The starting design is a 90-residue minibinder that lays its first helix along its target, a four helix bundle protein, with some support from its third helix. Every structure and binding outcome here is a computational prediction, and none comes from an assay.

Target sequence: MKGDELAERLVDFGAGILGLVEALPKTASGRHVAEQIMRAGTSCGANYEEGRGAESRGDFVHKLSVTNKELKECRYWLKLIAKSKMLANGTATDALDECEELCAIISKSIATAKKNQADQ

Starting binder: DDDDDDEKERKIRIQFKATRLFYREIEKIQQGEDFGDDDDDDDDDDDPDMKEFKKLIKELIKNIKGMSPEEAREELIKGYQEFLEKLRNR

Predicted complex (target, then binder):
Amino acid sequence: MKGDELAERLVDFGAGILGLVEALPKTASGRHVAEQIMRAGTSCGANYEEGRGAESRGDFVHKLSVTNKELKECRYWLKLIAKSKMLANGTATDALDECEELCAIISKSIATAKKNQADQ
Amino acid sequence: DDDDDDEKERKIRIQFKATRLFYREIEKIQQGEDFGDDDDDDDDDDDPDMKEFKKLIKELIKNIKGMSPEEAREELIKGYQEFLEKLRNR
């Protein structure tokens, strides 16, 4: 997948997470989860975008690693949302499936970027 | 209002699913592969918006015949983004 495609896909993912946050219960647990997943879900694309502007391959690999960590955190919160049934109609599951695909794509990108580093 | 929340949730679910399906189709086109074996039963979704999306993708793939790879990609993304906007406004 090309870098500009992945950047846009991560924007779409973040937008979906913002919508998902609006559907979470207005309870103490719902608000807690909403705050956590909103931060992680919108940070994925932001960190990827910073990585696309990186001045070195080391900086690029670092930003991909941060993107990966944020995606994995989103994965955790989505699993929690699904198991606690905070959303209906399989919404958390469909979001989780997309999150898993993004995790796989970023992991591949990190592996490729590490192989292309000239100094190691 | 609970009915509004259910509809918002439905739209979010459809967005995530459509995005994943769309980029899987883009990947096949990018690799120059045939679409022949992607006609497996869609066993997971009867939602009218999801049915509309799948029809849209099939039509877009037909309409890009003869375009350069860059032109085809732009047309596919344009159609996909228009669908997402319509869904959001529905």

At the centre, binder Ile12 and Phe16 rest on a largely nonpolar patch that includes target Phe13, Gly16, Gly19, Leu20 and Ala95. Around it, binder arginines meet acidic groups: Arg13 pairs with target Asp94, Arg20 and Arg24 with target Glu101, and Arg73 with target Glu5. Each mutant is made by swapping binder residues in the best design so far.

Would you expect E9Q+Q15Y to destabilise the binder–target complex?

Result: No, the complex is predicted to be stabilised. Binder Gln9 sheds a negative charge while keeping its hydrogen bonds to target Thr91 and the Ala88 backbone. Binder Tyr15 retains a bond to the backbone of target Asp12 and adds packing against Asp12 and Gly16. Either change could suit this acidic surface with its exposed glycines, and both swaps are carried forward.

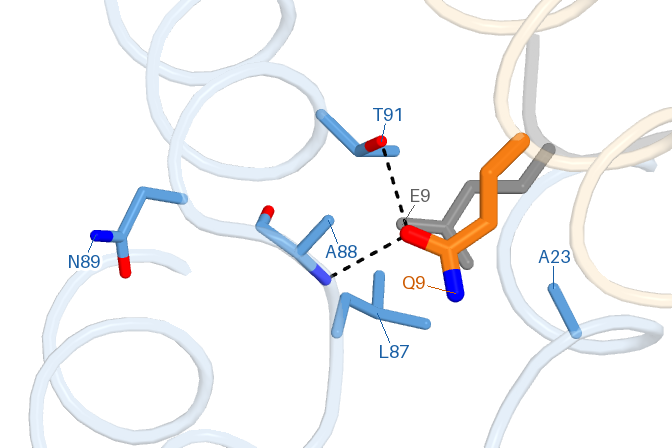
E9Q is shown with the old side chain gray, the new one orange, and target residues including Leu87, Ala88 and Thr91 blue. Only one of the repeated predictions is pictured each time, with dashes for its possible hydrogen bonds; some don't hold up in repeat predictions, and the text doesn't count them.

Does I12N+T19Y+Y23D+E27Y make this binder stickier to the target?

Result: No, it is predicted to be far less sticky, and no reliable pose emerges. Binder Ile12 had covered target Gly19, Leu20 and Thr91, a patch that probably suits polar asparagine poorly. Binder Tyr23 had hydrogen-bonded to target Asp12, which an aspartate might repel.

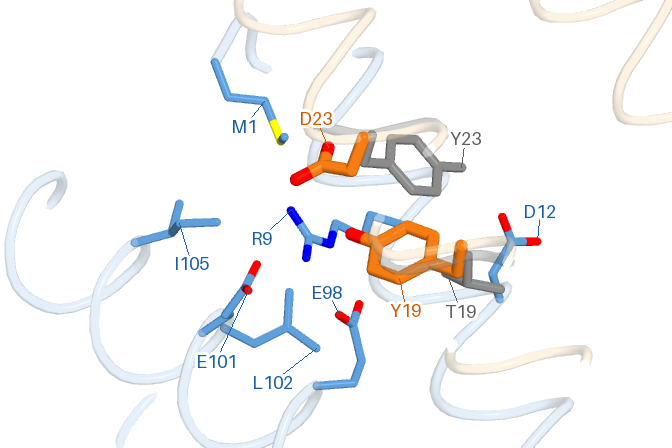
Y23D and T19Y are overlaid on the earlier pose near target Arg9, Asp12 and Glu98.

Is it true, as my colleague thinks, that R13F+Y15F+R20Y binds more poorly than the best design so far?

Result: Yes, predicted binding is much poorer, and the binder cannot be placed with confidence. Binder Arg20 had formed salt bridges with target Asp97 and Glu101, and binder Arg13 a hydrogen bond with target Thr91. Removing two positive charges beside this acidic stretch is a plausible cause.

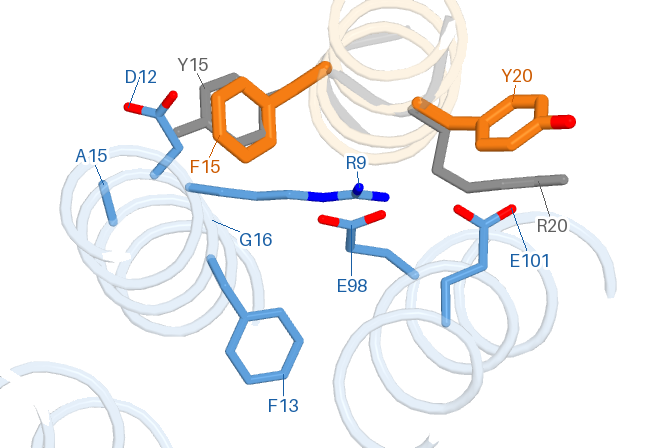
R20Y and Y15F are overlaid on the earlier pose near target Asp12, Gly16, Glu98 and Glu101.

Would Q9F+F16K tighten or loosen the grip on the target?

Result: Loosen it greatly, in the prediction, leaving no dependable pose. Binder Phe16 had nestled among target Phe13, Gly16 and Ala95, where a charged lysine is probably costly to bury. Phenylalanine also cannot reproduce the side-chain hydrogen bonding of binder Gln9.

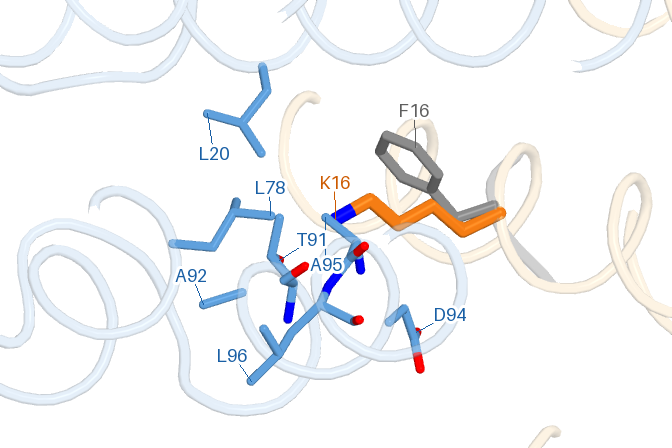
F16K is overlaid on the earlier pose near target Leu20, Asp94 and Ala95.

Can you tell me if Q9W+I12F+Y15H+E27I compromises binding?

Result: Yes, modelled binding is severely compromised. The binder shifts to a different pose, with its Trp9 against target Lys26, Thr27 and Arg31, and its Phe12 and His15 against target Met38. The larger rings at binder positions 9 and 12 may not fit the original seat around target Thr91.

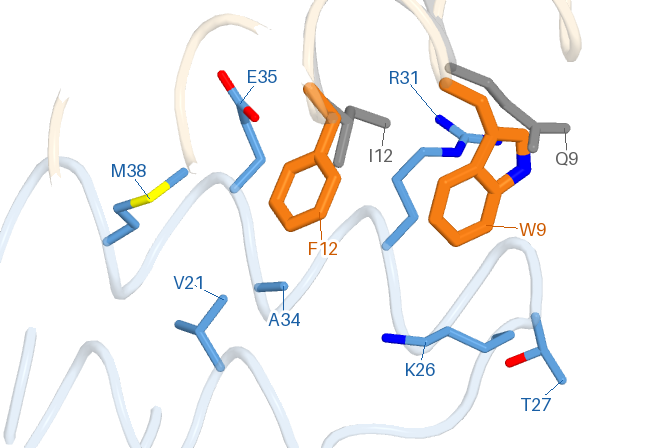
I12F and Q9W are shown, with the old binder superimposed, near target Lys26, Arg31 and Met38.

Would you expect R13P+R20G+Y23F to destabilise the complex?

Result: Yes, it is predicted to be greatly destabilised, with no clear binding arrangement. Proline and glycine both tend to weaken helices, and here they replace binder arginines that lay against target Asp94 and Glu101. Binder Tyr23 also loses the hydroxyl that can bond to target Asp12, so all three swaps are suspect.

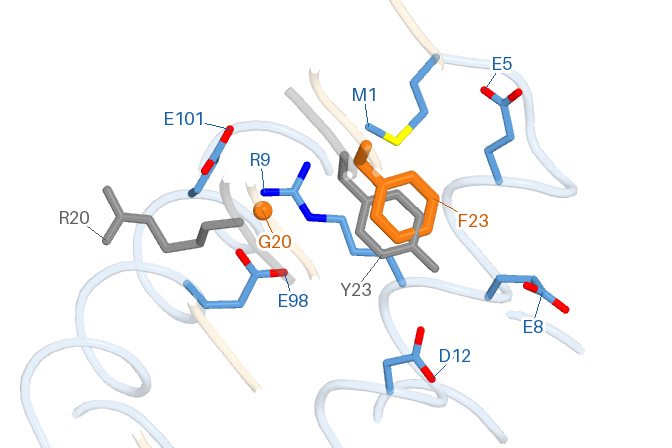
Y23F and R20G are shown with target Arg9, Asp12, Glu98 and Glu101.

Does Q9I+Q30F make the binder stickier?

Result: No, it is computed to be less sticky. Binder Ile9 only grazes target Ala88 and Thr91, where glutamine made hydrogen bonds. Binder Phe30 finds no lasting contact, whereas Gln30 bonded to target Glu5. Both ends of the helix thus lose polar attachments, which may explain the decline.

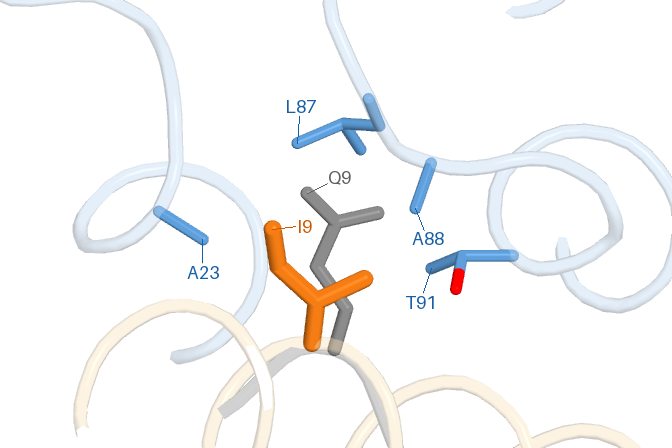
Q9I is shown with target Ala23, Leu87, Ala88 and Thr91.

My colleague thinks D5N+K8L+K17R+E70K binds more poorly than the best design so far; would you agree?

Result: No, it is predicted to bind more strongly. Binder Asn5 gains a hydrogen bond to the backbone of target Ala23, and binder Leu8 settles against target Glu22 and Ala23, which lysine only brushed. Binder Arg17 keeps the salt bridge lysine made with target Asp94, while Lys70, on the binder's third helix, has no steady partner. The added contacts probably help, though no swap is tested alone. All four are carried forward.

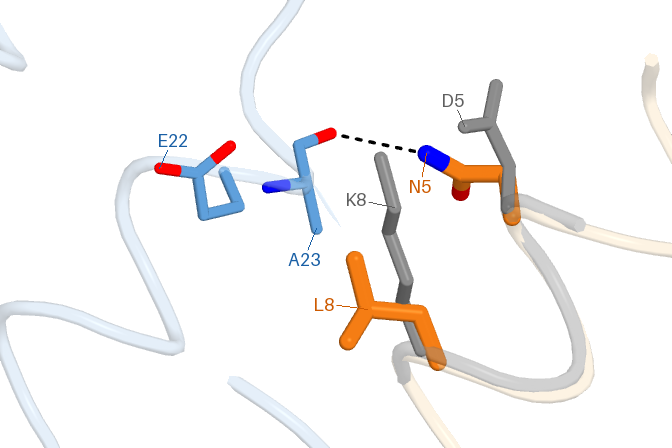
K8L and D5N are shown with target Glu22 and Ala23.

Would R13K+R17E+R24I tighten or loosen the grip?

Result: Loosen it sharply, according to the prediction, which offers no trustworthy pose. Binder Arg17 and Arg24 had paired with target Asp94 and Glu101, respectively. Glutamate reverses the first charge and isoleucine removes the second, probably spoiling the match with this acidic helix.

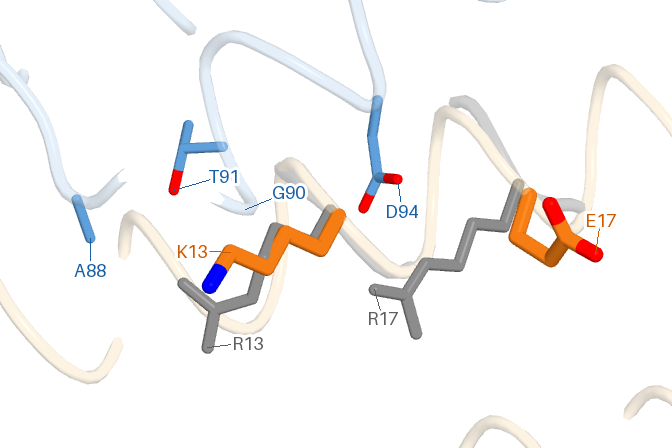
R13K and R17E are overlaid on the earlier pose near target Gly90, Thr91 and Asp94.

Can you tell me whether Q9R+Y23F compromises binding?

Result: Yes, predicted binding suffers badly, and the pose is unresolved. Binder Gln9 had fitted among target Ala23, Leu87, Ala88 and Thr91, perhaps too snugly for arginine to replace it. Losing the bond from binder Tyr23 to target Asp12 could matter as well.

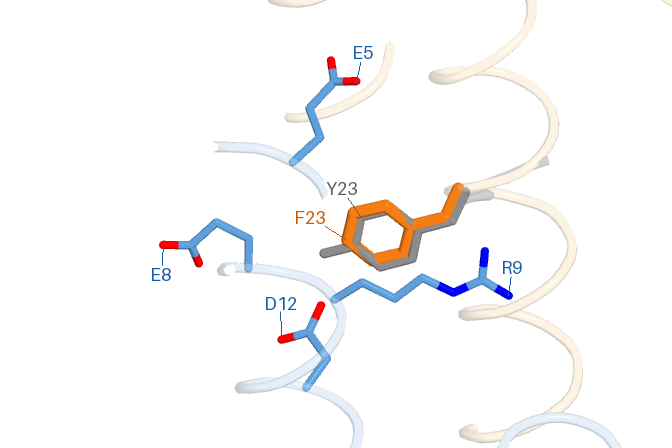
Y23F is overlaid on the earlier pose near target Glu5, Glu8, Arg9 and Asp12.

Should we expect Q9Y+R13A+Y23E+I26H to destabilise the complex?

Result: Yes, a large loss of stability is predicted, without a credible pose. Binder Gln9 and Arg13 had both hydrogen-bonded to target Thr91, and a bulky ring and a short methyl group seem poor substitutes. Binder Glu23 would also bring negative charge toward target Asp12.

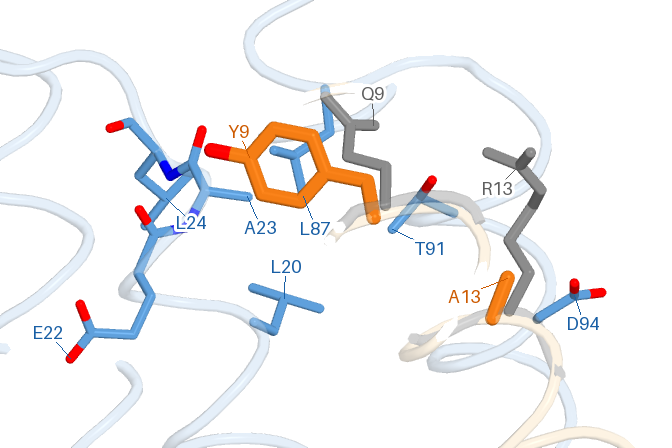
Q9Y and R13A are overlaid on the earlier pose near target Ala23, Leu87, Thr91 and Asp94.

Does R20Y+Y23W+I26Y+Q30N make this binder stickier?

Result: No, it is modelled as much less sticky, and its placement is uncertain. Tyrosine cannot form the salt bridges of binder Arg20 with target Asp97 and Glu101. Larger residues at binder positions 23 and 26 may also crowd the target helix bearing Glu5, Arg9 and Asp12.

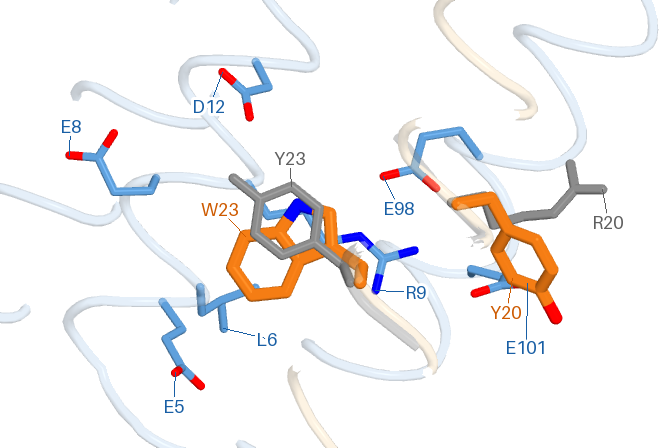
R20Y and Y23W are overlaid on the earlier pose near target Arg9, Asp12 and Glu101.

Is my colleague justified in thinking that R17K+Y23F binds more poorly than the best design so far?

Result: Yes, predicted binding is far poorer, with no convincing pose, although both swaps are conservative. Lysine at binder position 17 paired with target Asp94 in an earlier design, so suspicion falls mainly on Y23F. The inference is that the hydroxyl of binder Tyr23 matters for its bond to target Asp12.

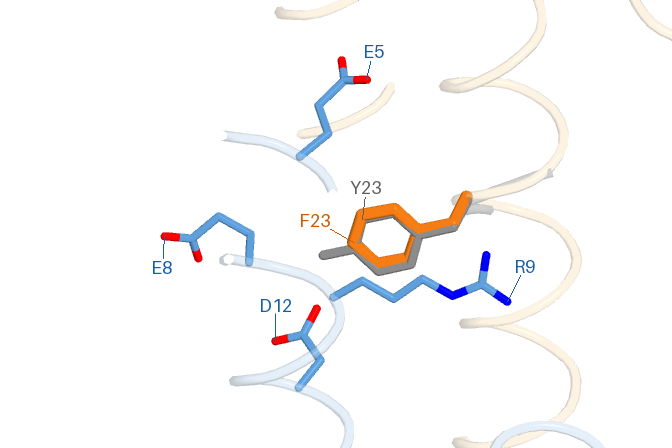
Y23F is overlaid on the earlier pose beside target residues including Arg9 and Asp12.

Would L8M+R17V+Y23D+Q30N tighten or loosen the binder's hold?

Result: The computed hold is far looser, and no pose is well supported. Valine cannot replace the salt bridge from binder Arg17 to target Asp94. Aspartate at binder position 23 removes the ring lying against target Arg9 and may repel target Asp12.

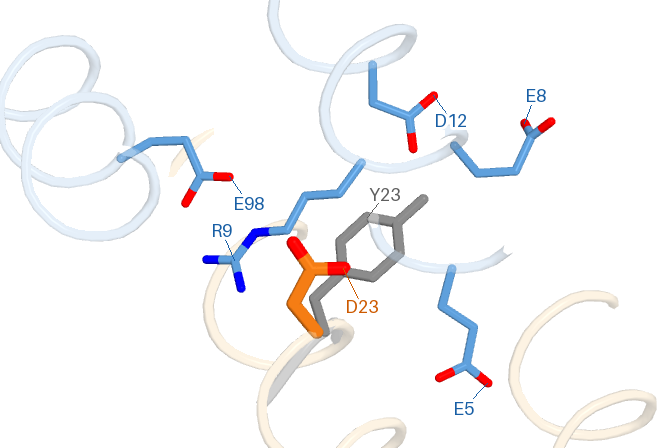
Y23D is overlaid on the earlier pose near target Glu8, Arg9 and Asp12.

Can you tell me if L8F+F16V compromises binding?

Result: Yes, binding is predicted to be heavily compromised, with no reliable placement. Valine is hydrophobic but probably too short to span target Phe13, Gly16 and Ala95 as binder Phe16 did. A ring replacing binder Leu8 might also fit poorly against target Glu22 and Ala23.

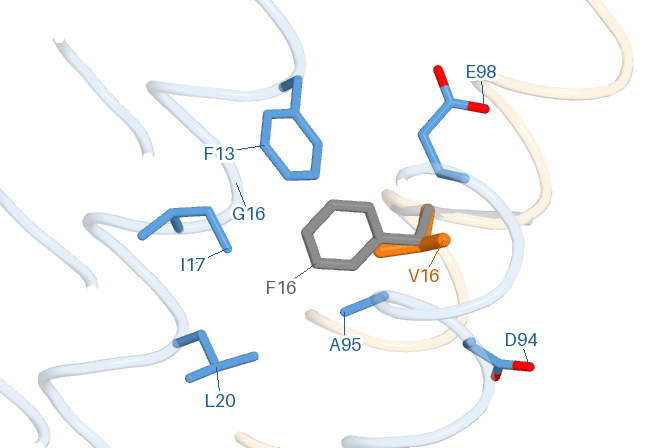
F16V is overlaid on the earlier pose near target Phe13, Gly16 and Ala95.

Would you expect N5F+Q30N to make the complex less stable?

Result: Yes, far less stable in the prediction, which leaves the pose in doubt. Binder Asn5 had bonded to the backbone of target Ala23, and binder Gln30 to target Glu5 and the Lys2 backbone. Phenylalanine lacks an amide and the shorter Asn30 may not reach, though these peripheral contacts hardly explain so large a drop.

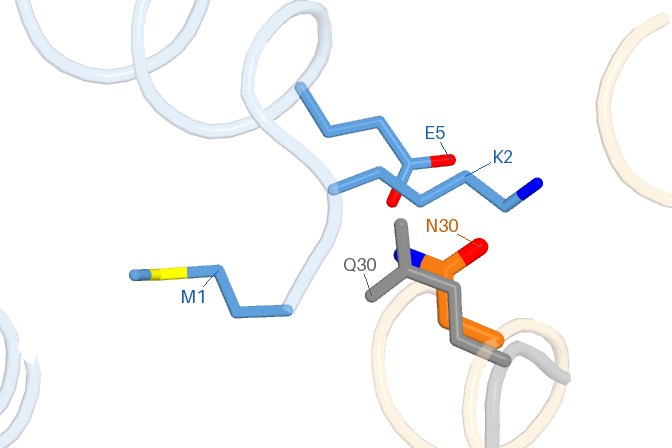
Q30N is overlaid on the earlier pose near target Met1, Lys2 and Glu5.

Does G36E+D39Q make the binder stickier to the target?

Result: No, it is predicted to be about equally sticky. Both positions lie in a binder loop and make no lasting target contact before or after, which probably explains the indifference. These swaps are not kept.

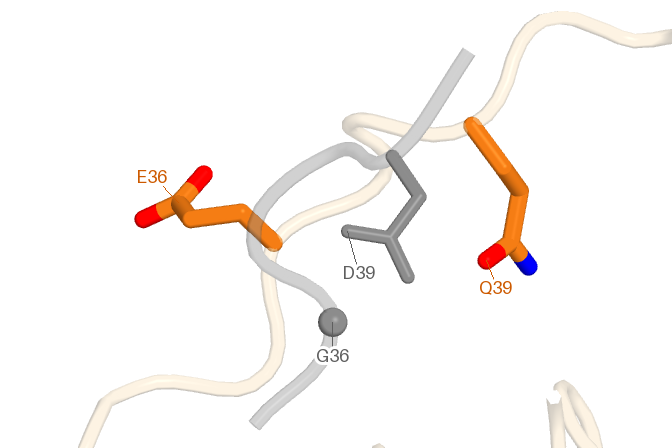
G36E and D39Q are shown, with no target residue close enough to draw.

Is it true, as my colleague suspects, that E7N+F22V+E27D binds more poorly than the best design so far?

Result: No, it is predicted to bind more strongly. Binder Asp27 rests against target Met1 and hydrogen-bonds to its backbone, whereas Glu27 had no steady contact in the preceding best design. Binder Tyr80 also gains packing against target Asp12. Binder positions 7 and 22 have no lasting target contact in either form, so contacts cannot explain any part they play. All three swaps are kept.

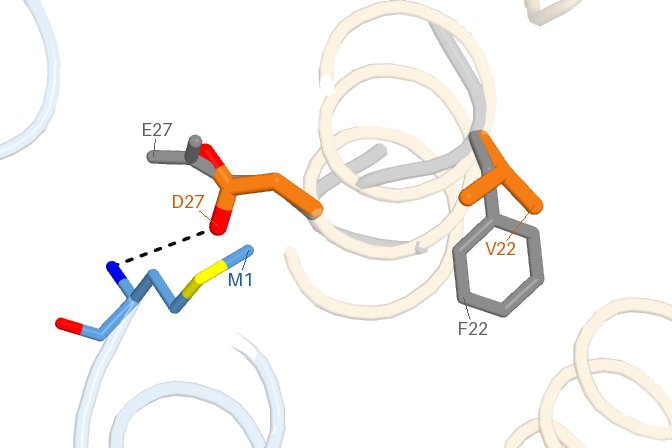
E27D and F22V are shown with target Met1.

The best design overall combines E9Q+Q15Y, D5N+K8L+K17R+E70K and E7N+F22V+E27D. It is predicted to bind far better than the starting design, through a confidently modelled interface.

Final binder: DDDDNDNLQRKIRIYFRATRLVYREIDKIQQGEDFGDDDDDDDDDDDPDMKEFKKLIKELIKNIKGMSPKEAREELIKGYQEFLEKLRNR

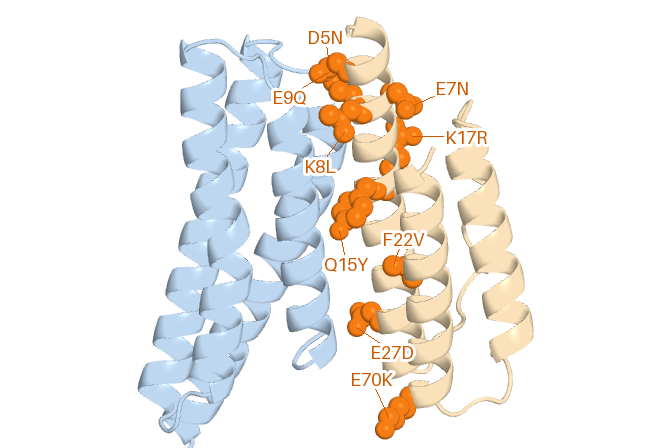
The whole final complex is shown with the target pale blue, the binder pale orange, and side chains that differ from the start as orange spheres.

For this target, the predictions favor a binder helix with a hydrophobic centre and a positively charged flank. Binder Ile12 and Phe16 supply nonpolar bulk over target Gly16, Gly19, Leu20 and Ala95, with binder Tyr15 alongside. Binder arginines 13, 17, 20 and 24 follow the target helix carrying Asp94, Asp97 and Glu101. Binder Tyr23 and Tyr80 offer hydroxyl groups to target Asp12, and every mutant that replaces Tyr23 fares far worse, even with phenylalanine.

Toward the ends of the helix, the predictions favor polar side chains of suitable reach: binder Asn5 for target Ala23, binder Gln9 for target Ala88 and Thr91, binder Asp27 for target Met1, and binder Gln30 for target Glu5, which also pairs with binder Arg73. Binder Leu8 adds modest nonpolar packing.

Because the swaps come in groups, these individual roles remain inferences. Taken together, the predictions argue against polar or undersized residues in the hydrophobic centre, acids facing target Asp12 or Asp94, removing the flanking positive charges, putting helix breakers in the interface, and trading hydrogen-bonding amides for bulky hydrophobic groups.